Interviewer: What is the target, and where does the binder sit?

Designer: It is ketosteroid isomerase from Aliterella atlantica CENA595. A 64-residue minibinder lies across several of its helices and neighbouring loops.

Interviewer: The target sequence is: MSQAAQKAAISQYYASLAAMDRDGWLEVLAADAVIYDPVGKPPLRVQENSPKFFDLLSRFYKQFAIVQDYVFIVGQKAAVKWTMRVVAINERTAKAEGISVFEFDKQGKIALIESYWDEASIKGQLAG

The starting binder is: QNWEDMTAEEMKEAAKQMLQSAMKVFAGFEEAQKDLKALQKELDEADEEEISLLFQIFNHIFGF

Predicted starting complex, target first:
């Protein structure tokens, strides 16, 4: 799988989240994909969780904007530095930055995401 | 707290606390309050597999 194709998959992952587009999100994820976001919390298992996850996402959040500041790819893994802006339904906003590691399977799908960021900071901003 | 070692009862209690915190964050937002109350009922009626699923999702949506 080319690096350009890996970057495109990562971009689609973030764009689909921002658009709350479950189908576009699933398209780049392996059926057995597991997402630790952040690491240390229970993972999101894509096949089991995604309908409920997107339903609740759309009910409590208005907008996400996620920018990939740096992308580094070695073999079938990518490290992405990102910046995110979030708007909740209470109109409060939050900013965060973090690093996510993506692993691709042999079919070129994202099979594992491990994200490193301080979630408590974003939640404090949204709670006021 | 290590989520891997949690019992279903511990997960249910943690999930309830996440919903209570979300109710404070979204105070004054009637539709959000209705949705959160519906989730409380869903959690109260859930079996162990459903509790685990809700706990995982709530950590990503409401992990305040």
């Amino acid at each position: 799988m080319s690096q350009a194709a890996q970057k495109a998959a990562i971009s689609q992952y973030y764009a689909s989240l921002a658009a709350m587009d479950r189908d576009g999100w699933l398209e780049v994820l392996a059926a057995d994909a597991v997402i630790y976001d952040p690491v240390g919390k229970p993972p999101l298992r894509v096949q089991e969780n995604s309908p409920k996850f997107f339903d609740l996402l759309s009910r409590f959040y208005k907008q996400f904007a996620i920018v990939q500041d740096y992308v580094f790819i070695v073999g079938q893994k990518a490290a992405v530095k990102w910046t995110m802006r979030v708007v909740a339904i209470n109109e409060r906003t939050a900013k965060a930055e973090g690093i996510s590691v993506f692993e691709f399977d042999k079919q070129g799908k994202i099979a594992l995401i491990e994200s490193y960021w301080d979630e408590a900071s974003i939640k404090g901003q949204l709670a006021g | 707290q290590n989520w891997e070692d949690m019992t279903a009862e511990e997960m249910k209690e943690a999930a309830k606390q996440m919903l209570q915190s979300a109710m404070k964050v979204f105070a004054g937002f009637e539709e959000a309050q209705k949705d959160l109350k519906a989730l409380q009922k869903e959690l109260d009626e859930a079996d162990e597999e459903e509790i685990s699923l809700l706990f995982q999702i709530f950590n990503h949506i409401f992990g305040f």

What evidence do we have?

Designer: All structures and outcomes here are computed, with no measured affinities behind them.

Interviewer: What do the binder mutations Leu53 to Asn and Gly63 to Ile do?

Designer: Leu53 touches target Glu48 and Asn49; Gly63's backbone hydrogen-bonds to target Lys41. The pair is predicted to strengthen binding. Asn53 makes little contact, while Ile63 reaches target Glu119, Ile122 and Leu126, plausibly burying more nonpolar surface. Both carry forward into the best design so far, the basis for subsequent mutations and comparisons.

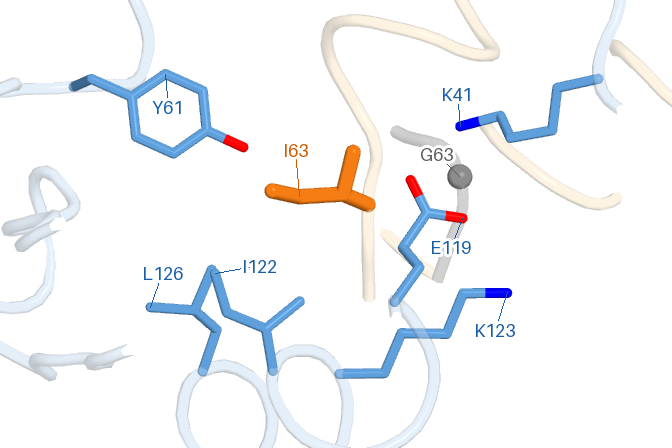
Gly63 to Ile is shown near target Glu119, Ile122 and Leu126, with old in gray, new in orange and target in blue. Only one of the repeated predictions is pictured each time, with dashes for its possible hydrogen bonds; the text counts only contacts that most of the models share.

Interviewer: Trp3 to Ile with Val25 to Phe?

Designer: Trp3 rests against target Lys41, Pro42 and Pro43, and Val25 against Ala127. Predicted binding is about unchanged, so neither stays. Ile3 loses Pro43, while Phe25 meets target Ala88, Asn90, Arg92 and Leu126, perhaps compensating.

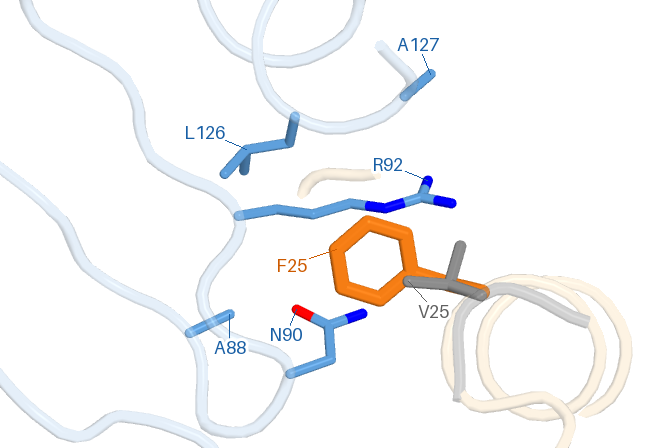
Val25 to Phe is shown with target Ala88, Asn90, Arg92 and Leu126.

Interviewer: Ala32 to Ser with Asp35 to Gln?

Designer: Ala32 grazes target Phe60 and Ile89; Asp35 forms a salt bridge with target Arg59. This variant comes out behind in the prediction. Ser32 remains peripheral, and neutral Gln35 touches Arg59 without pairing charges, the likely cost.

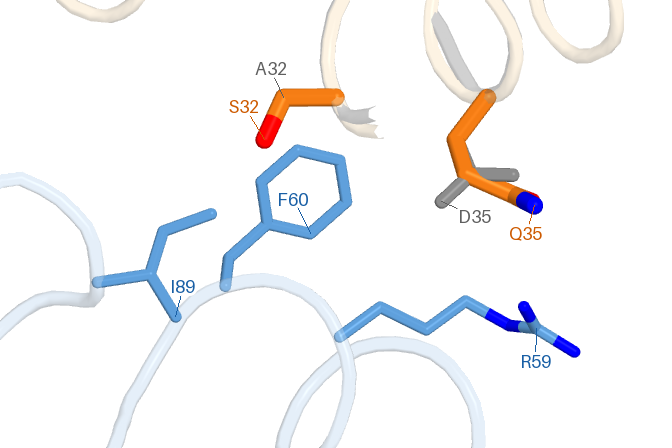
Asp35 to Gln and Ala32 to Ser appear with target Arg59, Phe60 and Ile89.

Interviewer: What about Leu36 to Trp and Ile61 to Phe?

Designer: Leu36 contacts target Phe60; Ile61 nestles against target Phe53, Leu56 and Leu57. The mutations are predicted to weaken binding greatly. Those contacts persist and Phe61 adds others, but binder Phe26 and His60 lose some packing, suggesting that the larger rings crowd the interface.

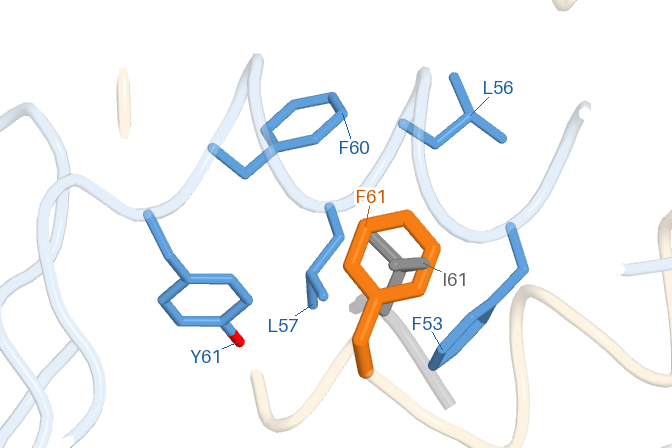
Ile61 to Phe appears among target Phe53, Leu56, Leu57 and Phe60.

Interviewer: Asp35 to Pro with Leu36 to Asn?

Designer: The originals engage target Arg59 and Phe60, respectively. This is predicted to destabilize the complex severely. The salt bridge disappears and polar Asn36 faces an aromatic ring; proline may also distort the binder's second helix.

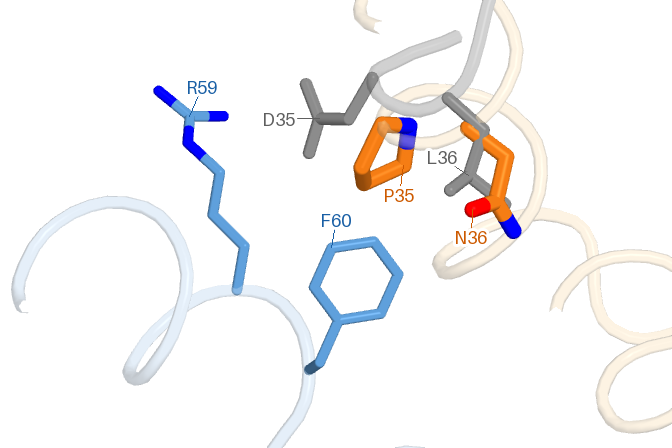
Asp35 to Pro and Leu36 to Asn appear with target Arg59 and Phe60.

Interviewer: His60 to Asn with Phe64 to Leu?

Designer: His60 hydrogen-bonds to the target backbone at Asp37 and Pro42 and touches Leu44 and Phe53; Phe64 contacts target Leu126. Predicted binding weakens. Asn60 loses Asp37, while Leu64 retains Leu126. Either smaller side chain may fill its space less well.

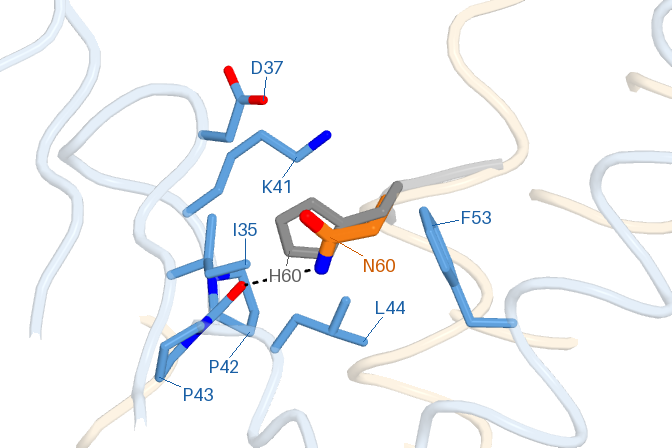
His60 to Asn is shown with target Asp37, Pro42, Leu44 and Phe53.

Interviewer: Trp3 to Gln with Leu39 to Ile?

Designer: Trp3 spans target Lys41 through Pro43, and Leu39 meets target Leu56. The prediction puts this variant behind. Ile39 adds target Phe60, but Gln3 keeps only Pro42, so reduced loop coverage may be responsible.

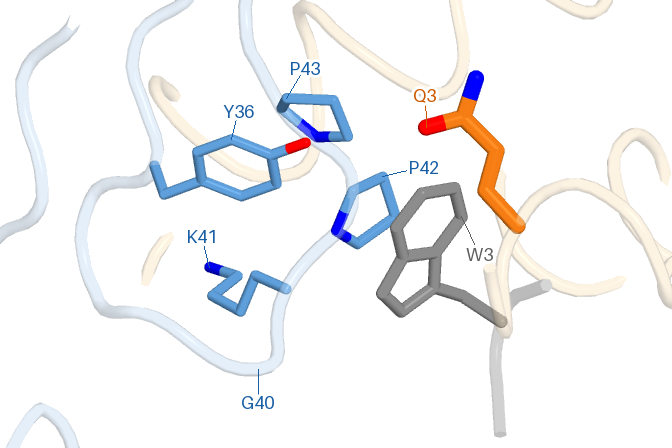
Trp3 to Gln appears beside target Lys41, Pro42 and Pro43.

Interviewer: How about Phe29 to Val and Asn59 to Ser?

Designer: Phe29 touches target Asn90; Asn59 lies against target Lys41 and Pro42, with a backbone hydrogen bond to Lys41. The variant comes out level in the prediction and is set aside. Val29 adds target Ile89, and Ser59 preserves the loop contacts, which apparently do not require asparagine.

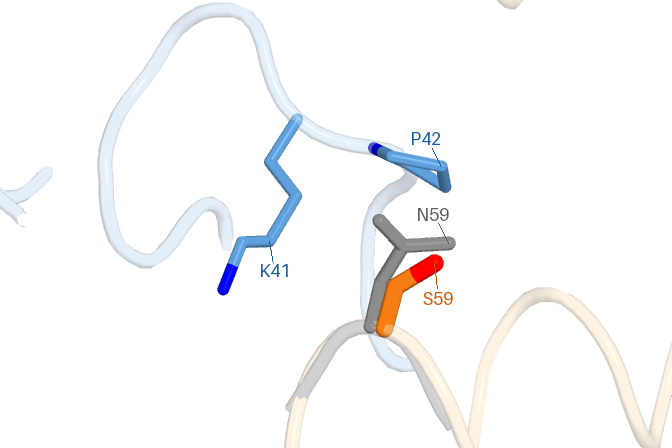
Asn59 to Ser appears beside target Lys41 and Pro42.

Interviewer: Ala32 to Leu with Asn59 to Ile?

Designer: Ala32 skims target Phe60 and Ile89, and Asn59 adjoins the target's Lys41 loop. These mutations are predicted to weaken binding. Leu32 makes fuller contact and Ile59 keeps its partners, although binder Val25 loses target Ala127. The contacts offer no clear explanation.

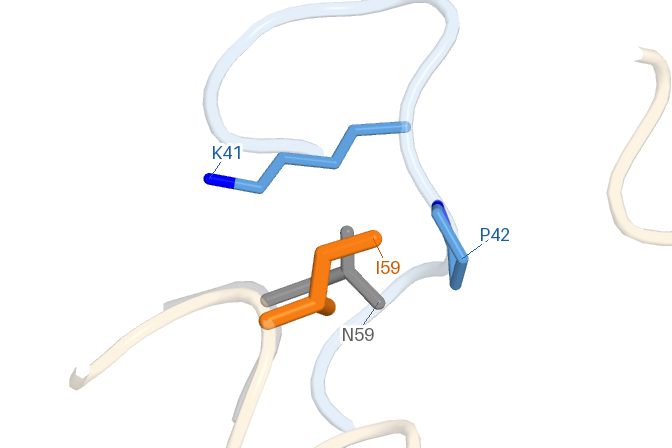
Asn59 to Ile is shown with target Lys41 and Pro42.

Interviewer: Glu42 to Gln with His60 to Met?

Designer: Glu42 forms a salt bridge with target Lys52, while His60 bonds to the target backbone. Predicted binding holds about steady, and neither is kept. Gln42 hydrogen-bonds to Lys52. Met60 lacks histidine's hydrogen bonds but still fits against target Asp37, Leu44 and Phe53, suggesting that filling this space matters.

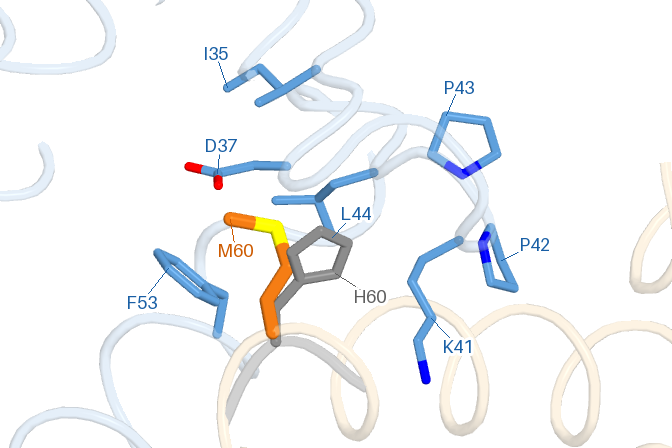
His60 to Met appears among target Asp37, Leu44 and Phe53.

Interviewer: Ile57 to Phe with Phe62 to Val?

Designer: Ile57 sits against target Asn49, Lys52 and Phe53, and Phe62 against target Phe60. This variant comes out far behind in the prediction. Phe57 trades Phe53 for target Leu44 and Leu56, Val62 moves to target Trp117, Glu119 and Ile122, and binder Ile63 loses Ile122 and Leu126. The binder's tail seems to be displaced.

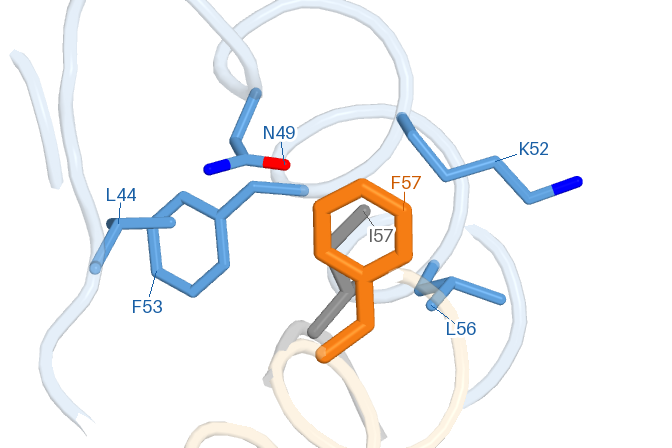
Ile57 to Phe is shown with target Leu44, Asn49, Lys52, Phe53 and Leu56.

Interviewer: And Ala32 to Val with Ile61 to Leu?

Designer: Ala32 brushes target Phe60 and Ile89; Ile61 contacts target Phe53, Leu56 and Leu57. The pair is predicted to destabilize the complex sharply. Both new residues meet Phe60, but Leu61 loses Phe53, and binder Phe58 and Phe64 lose packing. Isoleucine's shape may matter beyond its hydrophobicity.

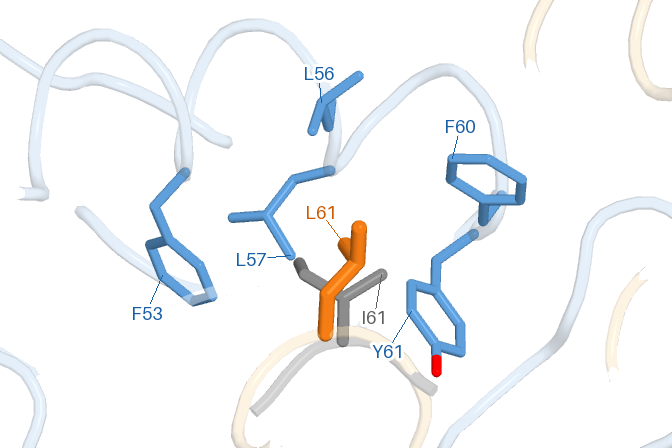
Ile61 to Leu appears among target Phe53, Leu56, Leu57 and Phe60.

Interviewer: Ile57 to Glu with Asn59 to Lys?

Designer: Ile57 touches target Asn49, Lys52 and Phe53; Asn59 touches target Lys41 and Pro42. Binding is predicted to weaken. Lys59 keeps those contacts, possibly with repulsion from Lys41. Glu57 hydrogen-bonds to Asn49 but loses Phe53, a likely poor partner for a charge.

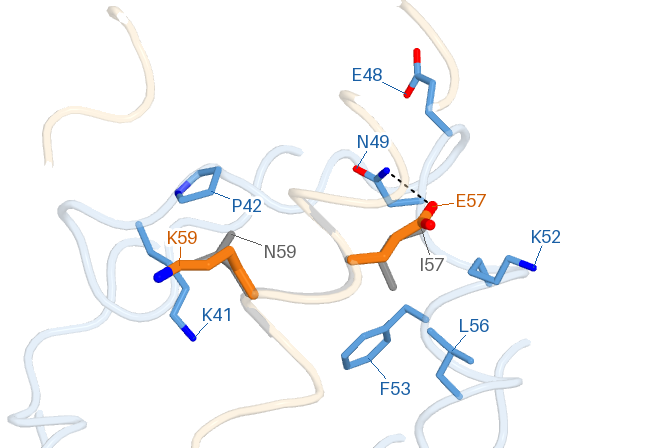
Ile57 to Glu and Asn59 to Lys appear with target Lys41, Asn49 and Phe53.

Interviewer: Leu54 to His with Asn59 to Leu?

Designer: Leu54 only just reaches target Lys52, and Asn59 borders target Lys41 and Pro42. The variant falls behind in the prediction. His54 settles against Lys52 and Leu59 retains the loop contacts, leaving the cause unclear.

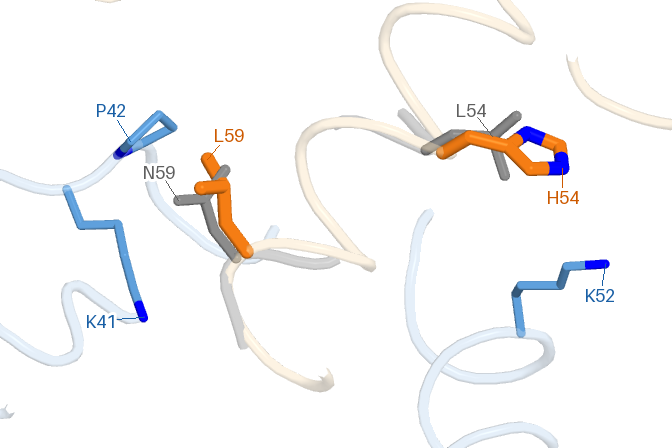
Asn59 to Leu and Leu54 to His appear with target Lys41, Pro42 and Lys52.

Interviewer: Leu54 to Arg with Phe64 to Ala?

Designer: Leu54 grazes target Lys52; Phe64 rests on target Leu126. This is predicted to destabilize the complex. Arg54 puts positive charge beside Lys52, and both Ala64 and binder Ile63 lose Leu126. Repulsion and lost packing could each contribute.

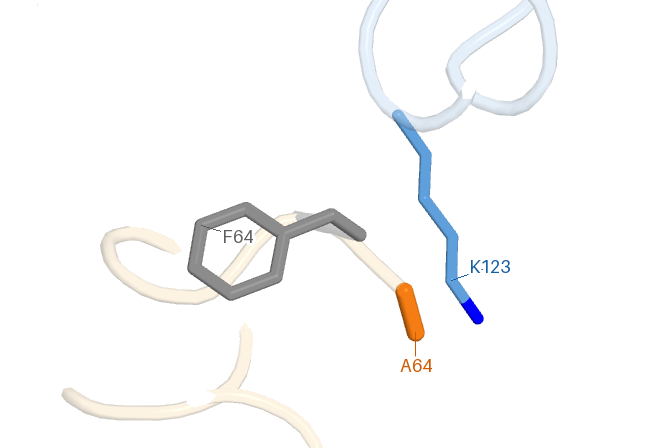
Phe64 to Ala is shown near target Lys123, with the old binder overlaid on the new pose.

Interviewer: What about Phe55 to His and Phe58 to Lys?

Designer: Phe55 covers target Pro42, and Phe58 target Leu56. Predicted binding is much weaker. His55 keeps Pro42, but Lys58 finds no lasting partner and binder Ile57 loses target Phe53. Lost hydrophobic packing is the probable cause.

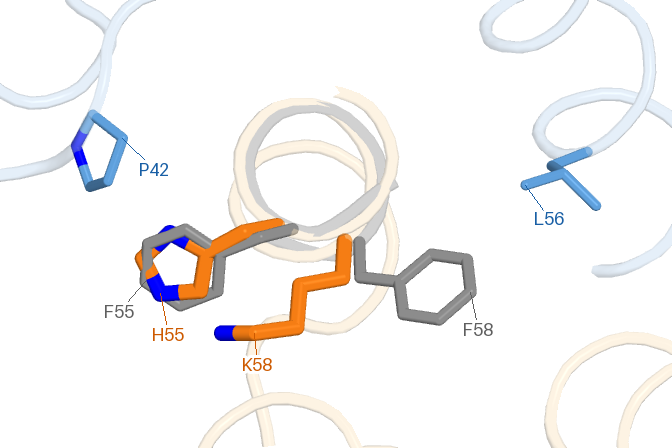
Phe55 to His and Phe58 to Lys appear with target Pro42 and Leu56.

Interviewer: Phe29 to Val with Ile57 to Val?

Designer: Phe29 meets target Asn90; Ile57 meets target Asn49, Lys52 and Phe53. This variant comes out ahead in the prediction, and both mutations stay. The valines keep those partners, Val29 adds target Ile89, and binder Asn53 and Leu54 engage Asn49 and Lys52. Smaller Val57 may let the helix settle closer. Val29 brings no predicted gain alongside Ser59, which hints at Val57 without isolating it.

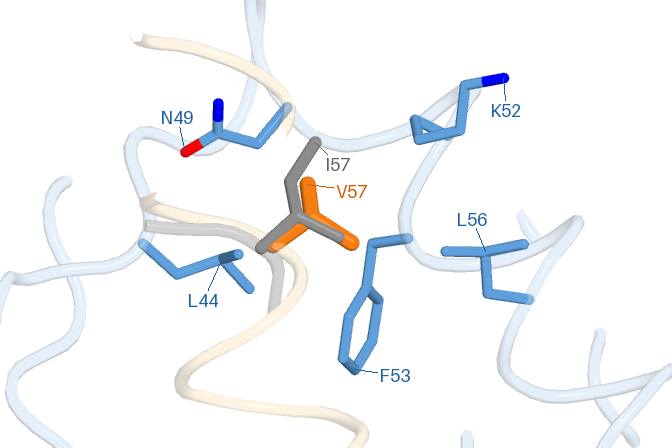
Ile57 to Val is shown with target Asn49, Lys52 and Phe53.

Interviewer: Which design is best overall?

Designer: The one combining Phe29 to Val, Leu53 to Asn, Ile57 to Val and Gly63 to Ile, which is far ahead of the start in the prediction. Its sequence is: QNWEDMTAEEMKEAAKQMLQSAMKVFAGVEEAQKDLKALQKELDEADEEEISNLFQVFNHIFIF

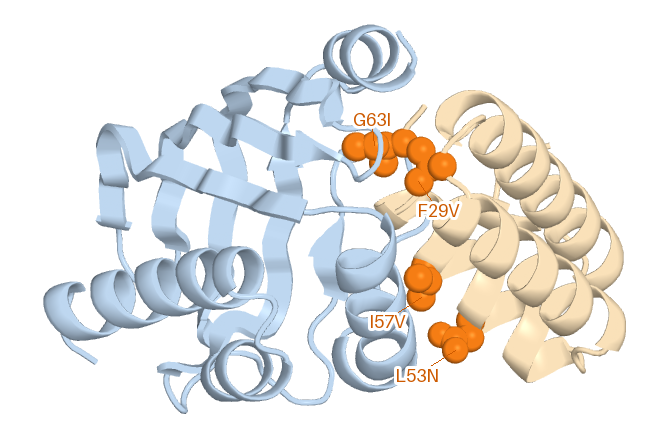
The final complex shows the target in pale blue, the binder in pale orange and the mutated side chains as orange spheres.

Interviewer: So what does this target want from a binder?

Designer: Paired mutations make individual preferences tentative, but the predictions favor closely fitted nonpolar side chains over target Phe53, Leu56, Leu57 and Phe60. Binder Val57, Phe58, Ile61, Phe62 and Leu36 supply them, while Ile63 and Phe64 extend the coverage to target Leu126.

Around that patch, they favor binder Asp35 opposite target Arg59, broad Trp3 on the loop around target Pro42, and histidine or possibly methionine filling binder position 60. Small residues suit binder positions 32 and 59: alanine at the first, asparagine or serine at the second.

In the binder, they argue against aromatic bulk at 36, 57 or 61, leucine at 61, charge at 57 or 58, proline in the second helix, and positive charge beside the target's lysines.